Student: What is the target, and where does the binder sit on it?

Tutor: It is the cell shape determination protein CcmA from Rhodospirillales, possibly just one domain of it. The site is a stretch of strands and loops near the end of the chain. All structures and binding effects we discuss are computed predictions, and none is a measurement.

Student: Here is the target sequence: MARSPFAPAQTPATAPMGGVRPAPSRDGGERRTLVVGRGISVQGVVQDAERLVVEGTVEATMINAVELSIAHGGVFKGEVEVEEAEVAGTIDGTLTARHALIVRGTGRVLGTARCRRLQVEDGGQITGRIEMIADLPTSSVE

And here is the starting design, a 77-residue minibinder: GPPPSAEERREMRRRLNARIEAIAREESGKADFMQLEVPPAPDGNTLEARMYFYDRDESGRLRLRRRYTLRVRAERQ

A model of the two together, with the target as the first chain:
């Protein structure tokens, strides 16, 4: 079973047949989403995913994505940059949430967190360095 | 008293988090290490956050620079 660790868990026959009738999936906010399910471990670099859902364990670098969701029991280690992050599991490393970081009640953020907006629910914890992204170049005009 | 409604809890979280964010923004880039925790609210009537900010001195030891304890209670109207 020699699939690439950063590829989706789909069969190879599914991936290449994208076919000519392309992209009916572009109509409505469907995002290129990688889900790492419970019991799965992935190591590597995540490219071209817009949304990552971690229910298992991921040790990776992911930059230029939109959403990160770490479910309860999920673990992310490494470096990640997204617009919004929702953490109900554990992230250990460097997290940049350019718009918002939400730490849910079972969430644990270790290492470095950078965000413009920060919300922590009861039960949540952040330990390490925090840097707030400035909230001014384009925000207050509108 | 009765436990807060879902809407009241959402408002309590909003108020607490506004204070957390303001403190985090004030301390951004200044402290070498932060610990933030929001303990579970066993009765739901009060939410509490604890924020600890440390600097590292010349010998490398962490020294507590600031401590904040934040509490928010349900508002009665």
């Amino acid at each position: 079973m020699a699939r690439s660790p950063f590829a989706p868990a789909q069969t190879p026959a599914t991936a290449p047949m994208g076919g000519v009738r392309p992209a009916p999936s572009r109509d409505g906010g469907e995002r290129r989403t990688l889900v790492v399910g419970r019991g799965i471990s992935v190591q590597g670099v995540v490219q071209d995913a817009e949304r990552l859902v971690v229910e298992g364990t991921v040790e990776a670098t992911m930059i230029n994505a939109v959403e990160l969701s770490i479910a309860h029991g999920g673990v992310f280690k490494g470096e990640v940059e997204v617009e919004e992050a929702e953490v109900a599991g554990t992230i250990d490393g460097t997290l940049t949430a350019r718009h918002a970081l939400i730490v849910r009640g079972t969430g644990r953020v270790l290492g470095t967190a950078r965000c413009r907006r920060l919300q922590v629910e009861d039960g949540g914890q952040i330990t390490g360095r925090i840097e707030m992204i400035a909230d001014l170049p384009t925000s207050s005009v509108e | 008293g009765p436990p807060p409604s879902a809407e009241e809890r959402r408002e309590m979280r909003r108020r607490l988090n506004a204070r957390i964010e303001a403190i985090a923004r004030e301390e951004s880039g200044k402290a070498d290490f932060m610990q933030l925790e929001v303990p579970p609210a066993p009765d739901g009537n009060t939410l509490e956050a604890r924020m600890y900010f440390y600097d590292r001195d010349e010998s490398g030891r962490l020294r507590l620079r600031r401590r904040y304890t934040l509490r928010v209670r349900a508002e009665r109207q």

How do they meet?

Tutor: The site runs from target R116 to D135. The binder's first helix lies along it, while its first strand pairs backbone to backbone with target G123, G124, I126 and G128. We compare each mutant with the parent sequence, meaning the best design so far.

Student: Take R13→Q + I20→H + M34→R. In the binder's helix, R13 forms a salt bridge with target D122 and I20 grazes L118. In its strand, M34 rests against target I126 and I130 and hydrogen-bonds to G128.

Tutor: This mutant ranks far worse, with no reliably placed complex. Putting a charge against two isoleucines could be costly, as could losing the salt bridge, but the effects cannot be separated.

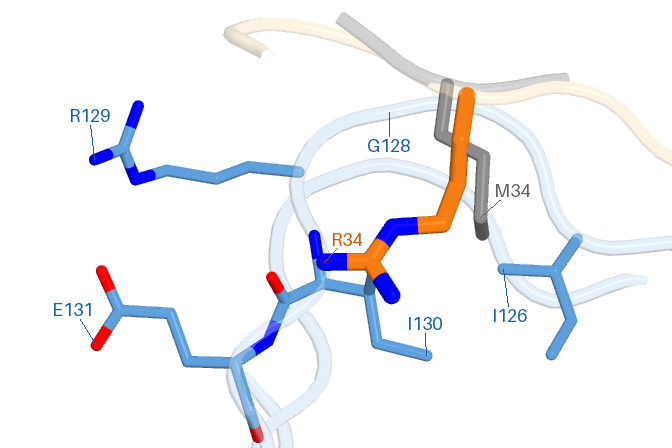
M34→R, laid onto the earlier design's pose, near target I126, G128 and I130; in close-ups the old side chain is gray, the new one orange and the target's residues blue. Each close-up shows one of several predicted models, with close polar atoms joined by dashes; the text follows the consensus of the predictions, so the two can differ.

Student: What about Q35→I? This strand residue only brushes target I126 and T127.

Tutor: It ranks better and becomes the parent sequence. I35 touches those residues just as lightly, so contacts don't explain the gain. Isoleucine favors strands and may steady this one.

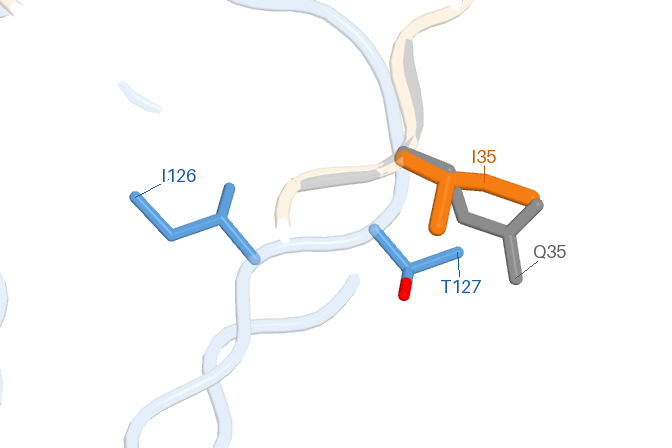
Q35→I beside target I126 and T127.

Student: Next door is M34→L, at the methionine lying against target I126 and I130.

Tutor: Predicted binding is weaker, so M34 stays. Leucine keeps the backbone bond to G128 and the contact with I130, but loses I126. The longer, more flexible methionine probably fits this hydrophobic surface better.

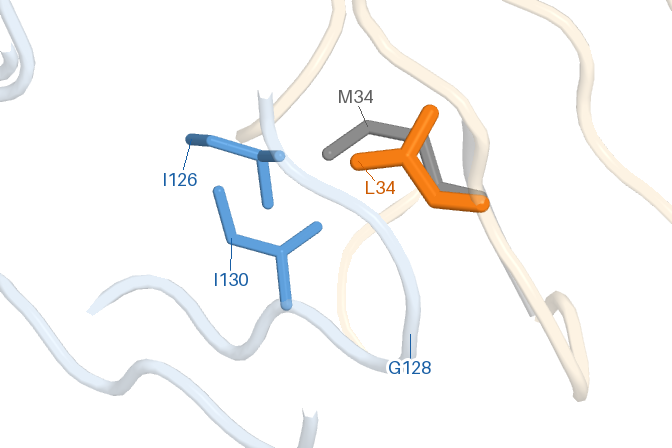
M34→L with target I126, G128 and I130.

Student: Now R13→L + E21→N. R13 pairs with target D122, while E21, also in the helix, forms a salt bridge with R117 and a hydrogen bond to the L118 backbone.

Tutor: The pair is predicted to be helpful, and both enter the parent sequence. L13 leans on target E121, and N21 keeps the backbone bond while nestling against L118. Binder R9 takes over the salt bridge to D122, and binder R25 no longer sits close to the like-charged R117. That rearrangement may outweigh the original salt bridges, though neither substitution can be credited alone.

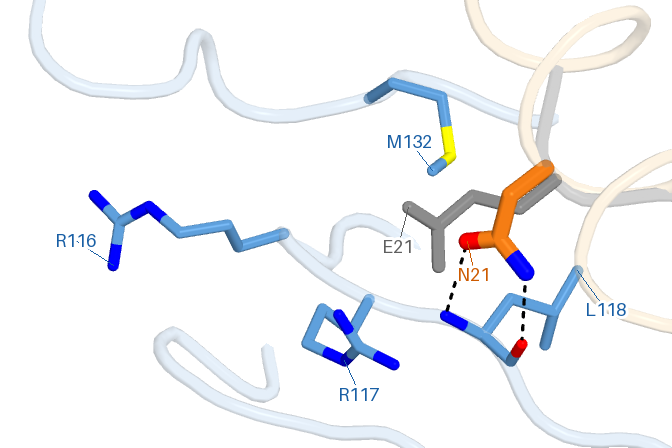
E21→N among target R116, R117, L118 and M132.

Student: How does F33→Y fare? The strand's phenylalanine lies over target T127 and G128.

Tutor: It is predicted to be harmless but no improvement, so F33 remains. Tyrosine covers the same residues, suggesting that the ring does the work and the hydroxyl adds little.

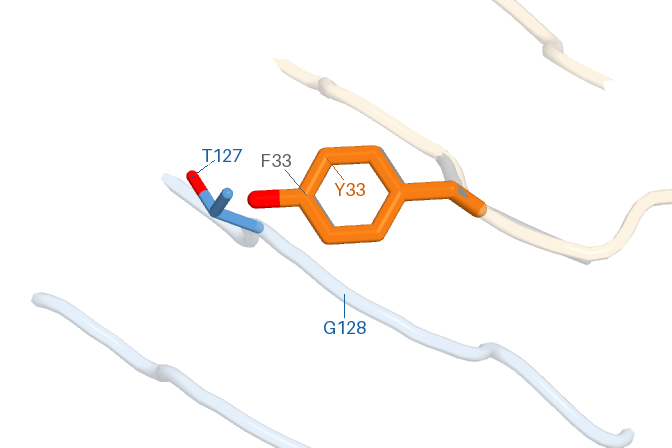
F33→Y over target T127 and G128.

Student: Consider N17→E + N21→D + F33→Y. Helix residue N17 touches target Q119 and V120 and bonds to the V120 backbone. N21 bonds to the L118 backbone, and F33 covers T127 and G128.

Tutor: This ranks far worse, and the binder's position becomes uncertain. Since Y33 alone is neutral, suspicion falls on the acids. An asparagine amide can donate a hydrogen bond to a backbone carbonyl, which a carboxylate cannot. Still, the starting design accommodates E21, so an acid there need not prevent docking.

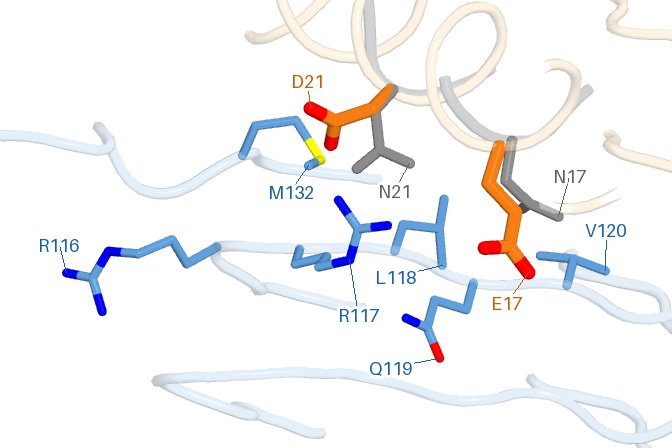
N17→E + N21→D along target L118, Q119 and V120.

Student: And A41→K, in a binder loop where alanine just skims target D122?

Tutor: The ranking is essentially unchanged, and the parent sequence stands. Lysine finds no lasting partner on the target. A nearby acid apparently isn't enough to recruit a flexible side chain into a salt bridge.

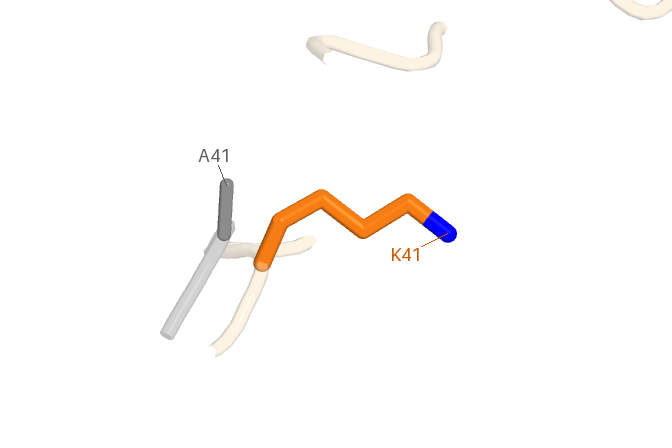
A41→K, with no target residue close enough to be drawn.

Student: What happens with N17→Q, where asparagine touches target Q119 and V120 and bonds to the V120 backbone?

Tutor: It ranks worse and is dropped. Glutamine preserves those interactions, but binder L13 loses touch with target E121. The extra methylene may nudge the helix away from its preferred position.

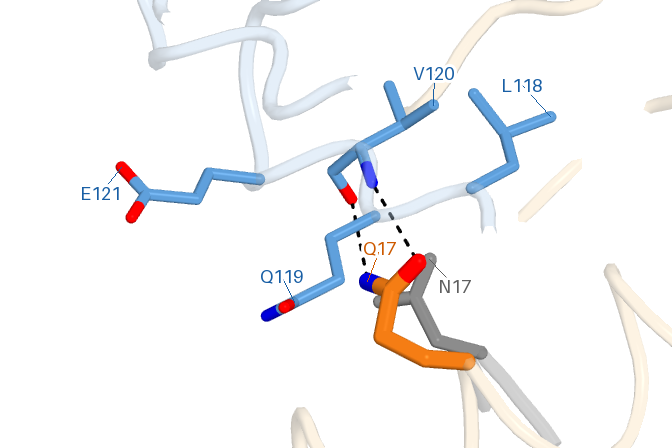
N17→Q near target Q119, V120 and E121.

Student: Then V38→I. This strand valine meets target V120, E121 and D122, and its backbone pairs with G123 and G124.

Tutor: Predicted binding is about the same, so V38 is retained. Isoleucine keeps the pairing and the contacts with V120 and D122, though not E121. There seems to be room for another methyl group, but no reward for it.

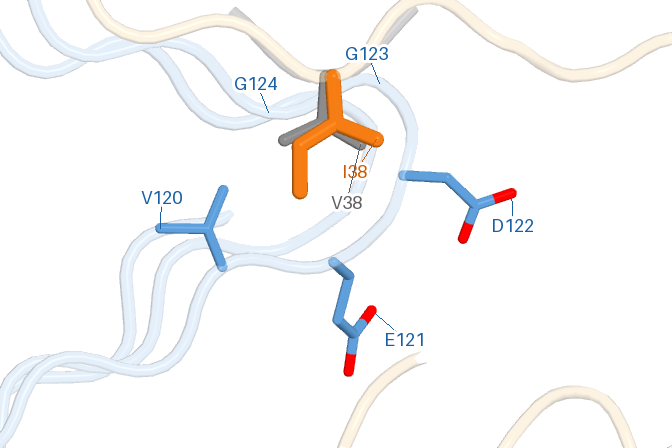
V38→I beside target V120 through G124.

Student: What of A24→G + L36→K? Helix residue A24 touches target M132, and strand residue L36 sits against V120 while pairing with the I126 backbone.

Tutor: Together they are predicted to be very harmful, leaving no dependable binding arrangement. Glycine can loosen a helix, and lysine brings charge to a hydrophobic patch. Either or both could be responsible.

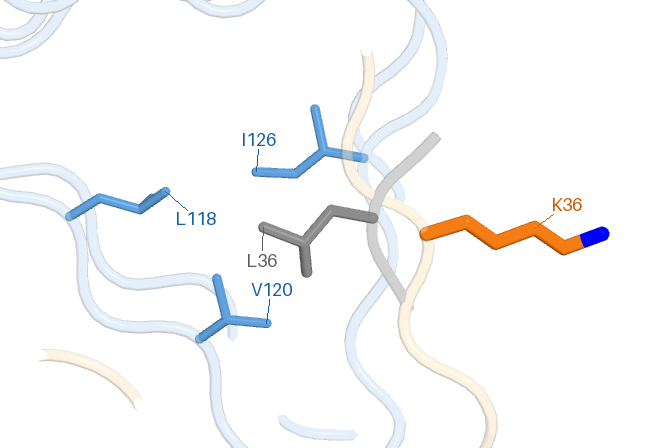
L36→K near target L118, V120 and I126.

Student: Suppose we make L13→Y, replacing the leucine that leans on target E121.

Tutor: The mutant ranks worse, so L13 stays. Tyrosine touches E121 and D122 and hydrogen-bonds to D122. However, binder R9 loses its salt bridge to that aspartate, and L47, on the second strand, loses contact with it too. The new bond seems to displace more valuable interactions.

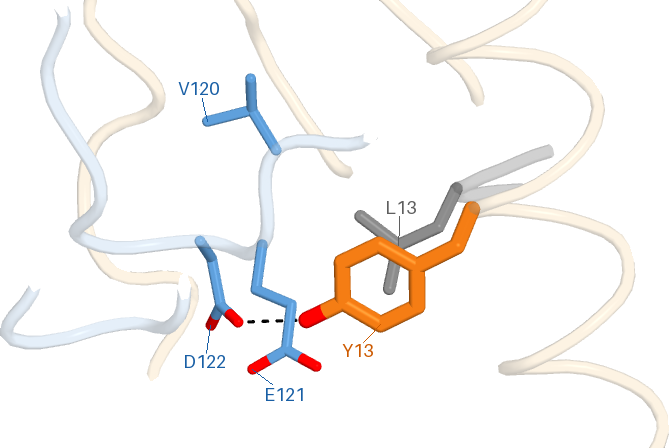
L13→Y with target V120, E121 and D122.

Student: How about R9→N + F33→M? R9 supplies the helix's salt bridge to target D122, and F33 covers T127 and G128.

Tutor: Predicted binding is much weaker. N9 hardly reaches D122, and M33 touches only G128. Other contacts go as well: binder L36 with target V120, V38 with E121, and L47 with D122. Losing both a charge pair and a flat ring may loosen the interface broadly, but their shares are unknown.

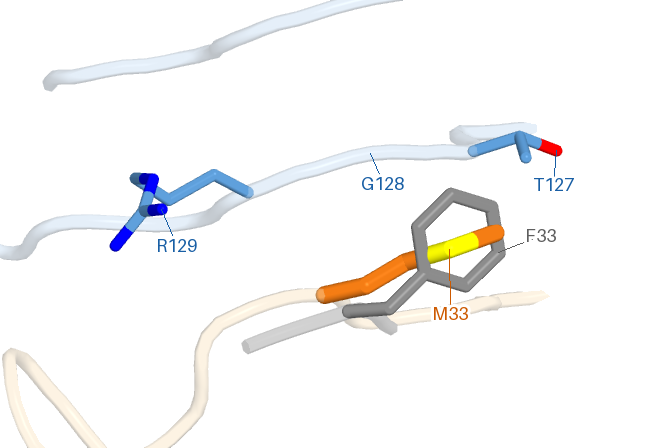
F33→M near target T127, G128 and R129.

Student: Take L13→Y + N21→Q + V38→R. L13 touches target E121, N21 touches and bonds to L118, and V38 lies against V120, E121 and D122.

Tutor: It ranks far worse. R38 keeps the strand pairing and adds a salt bridge to D122 and a bond to the V120 backbone, while binder L36 gains contact with I126. But Y13 only grazes E121, and Q21 shifts toward R117, though still bonded to L118. Binder N17 also stops resting against V120, and L47 against D122. Larger side chains may crowd the site, and Y13 is already unfavorable alone, so we cannot simply blame R38.

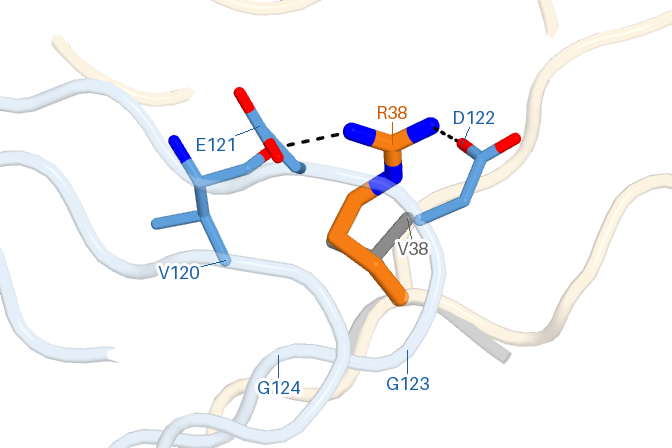
V38→R alongside target V120, E121, D122 and G123.

Student: What does R25→P do? In the parent sequence, this helix arginine bonds to the backbones of target R116 and I133, touches M132 and forms a salt bridge with D135.

Tutor: It is predicted to be harmful and is not kept. Only the M132 contact survives. Proline cannot make those polar links, and it may also distort the helix.

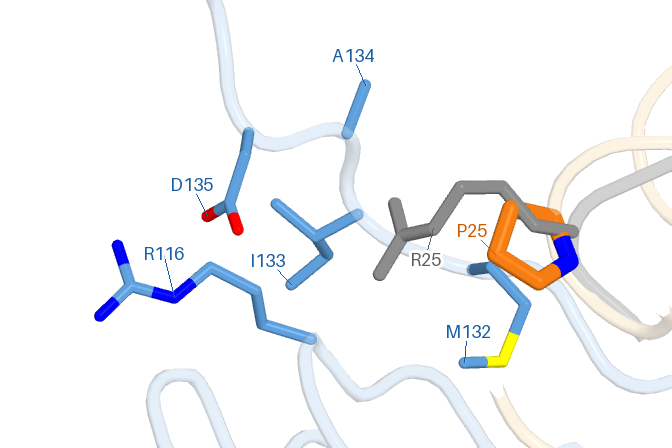
R25→P near target R116, M132, I133 and D135.

Student: And L36→W, at the leucine that meets target V120 and pairs with the I126 backbone?

Tutor: That ranks far worse. Tryptophan keeps the pairing and reaches L118, I126 and I130 in place of V120. Binder M34 trades I126 for R129, and binder A31 gains a backbone bond to R129. The contacts alone don't explain so large a drop, but the bulky ring may strain the fit between the chains.

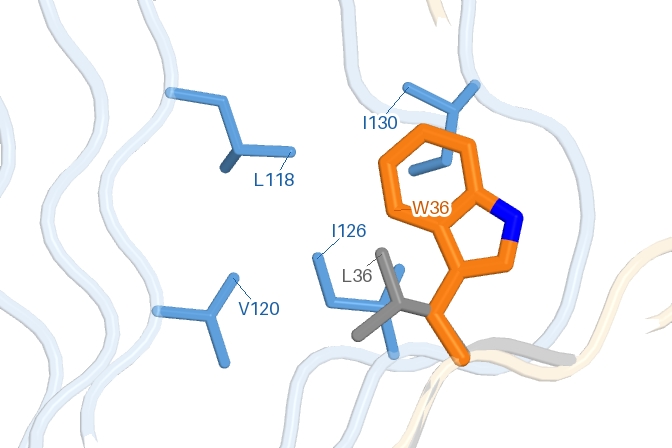
L36→W among target L118, V120, I126 and I130.

Student: Now A24→L + G29→P + A41→S. A24 touches target M132, G29 at the helix's end brushes I130, and A41 in the loop skims D122.

Tutor: Predicted binding is stronger, and all three join the parent sequence. L24 spans I130 and M132, P29 makes no persistent target contact, and S41 still only skims D122. Nearby, binder N21 gains contact with M132, S28 leaves M132 to bond with the I130 backbone, and M34 moves from I126 to R129. Leucine filling hydrophobic space is a plausible reason, and proline might stiffen the turn, but no mutant isolates either.

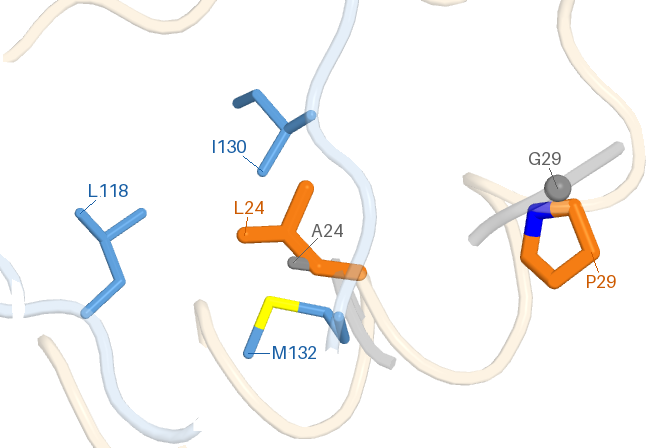
A24→L + G29→P near target L118, I130 and M132.

Student: What about R9→E + A31→F + V38→F? R9 pairs with target D122, loop residue A31 grazes R129, and V38 meets V120, E121 and D122.

Tutor: The combination ranks far worse, and no trustworthy complex emerges. E9 would face a like charge at D122, and F38 may be too bulky for the valine's space. These are guesses, and the part played by F31 is unknown.

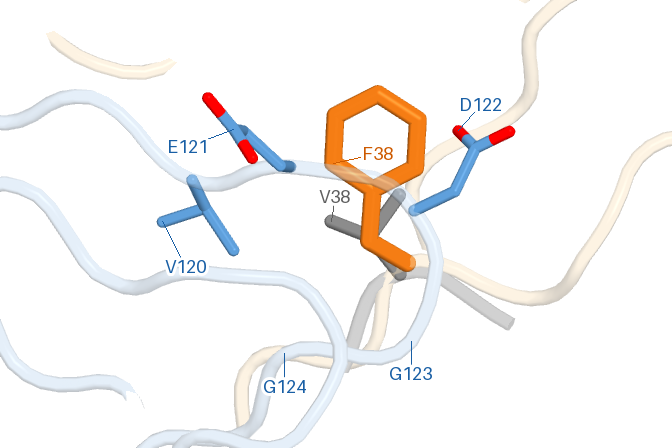
V38→F beside target V120 through G124.

Student: Consider N21→H. The asparagine now touches target L118 and M132 and bonds to the L118 backbone.

Tutor: Predicted binding is weaker, so N21 is retained. Histidine keeps those interactions and adds R117, but binder R25 loses its bonds to R116 and I133 and its contact with M132. The ring probably intrudes on the arginine one helical turn away.

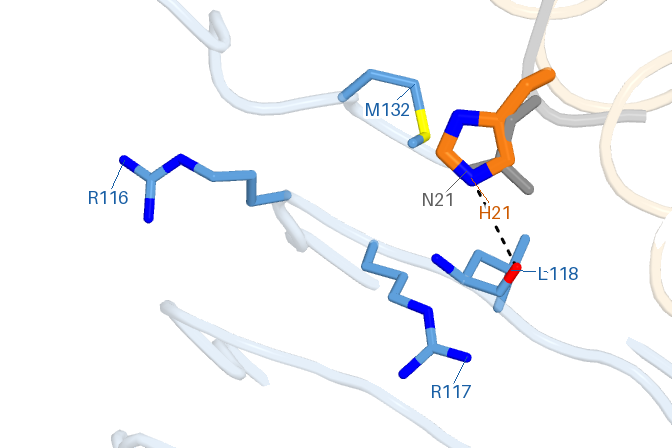
N21→H with target R116, R117, L118 and M132.

Student: And L36→A + S41→H? L36 now rests against target I126 and I130 and pairs with the I126 backbone, while S41 scarcely touches D122.

Tutor: This ranks worse and is not adopted. A36 keeps the backbone bond but loses the side-chain contacts, and H41 remains marginal. Binder E37 newly touches and bonds to target Q125, which apparently does not compensate. A hydrophobic gap at position 36 is the likelier cause, though it is not tested alone.

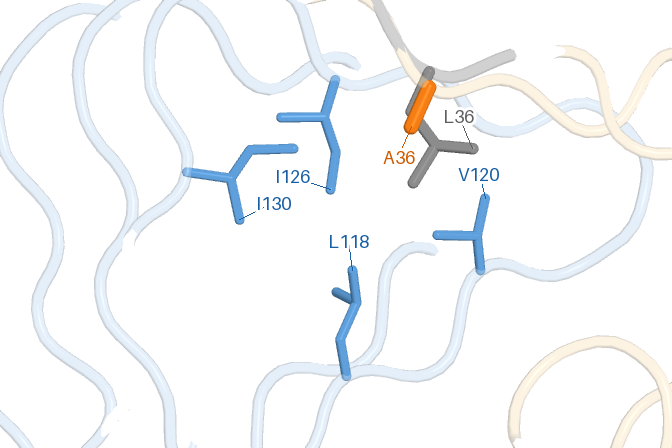
L36→A near target L118, V120, I126 and I130.

Student: Which design comes out best overall?

Tutor: The one carrying R13→L + E21→N + A24→L + G29→P + Q35→I + A41→S. It ranks far better than the start, and its interface is predicted with confidence.

Its sequence is: GPPPSAEERREMLRRLNARINAILREESPKADFMILEVPPSPDGNTLEARMYFYDRDESGRLRLRRRYTLRVRAERQ

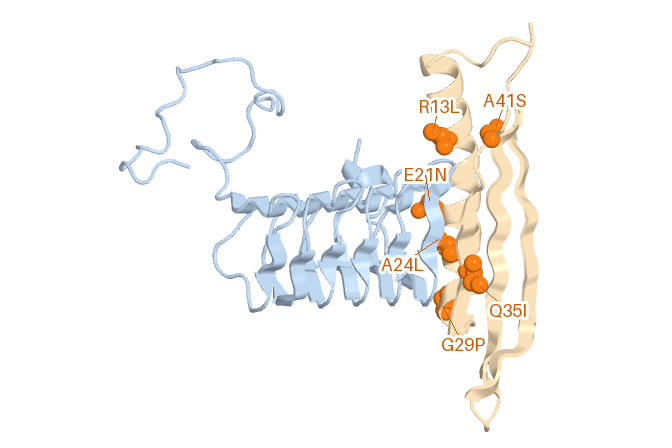
The whole final complex, with the target pale blue, the binder pale orange and the side chains that differ from the start as orange spheres.

Student: So what does this target want from a binder?

Tutor: The predictions favor a strand paired with the target backbone at G123, G124, I126 and G128, carrying well-fitted hydrophobic side chains. That means an aromatic ring at binder position 33, methionine at 34, leucine at 36 and valine or isoleucine at 38. Isoleucine at 35 also helps, despite little direct contact.

On the helix, they favor compact asparagines at 17 and 21 bonding to the backbones of target V120 and L118. Arginines flank them, with R9 pairing with D122 and R25 reaching the R116 and I133 backbones. L13 against E121 and L24 against I130 and M132 belong to the best design, although each arrives with other substitutions.

The predictions argue against larger replacements at 13, 17, 21 and 36, and against proline at 25. Less certainly, since the evidence comes from combined mutants, they disfavor removing the positive charge at 9, shrinking 36, or putting charge into the strand's hydrophobic face. A new contact is worth judging by what its neighbors lose.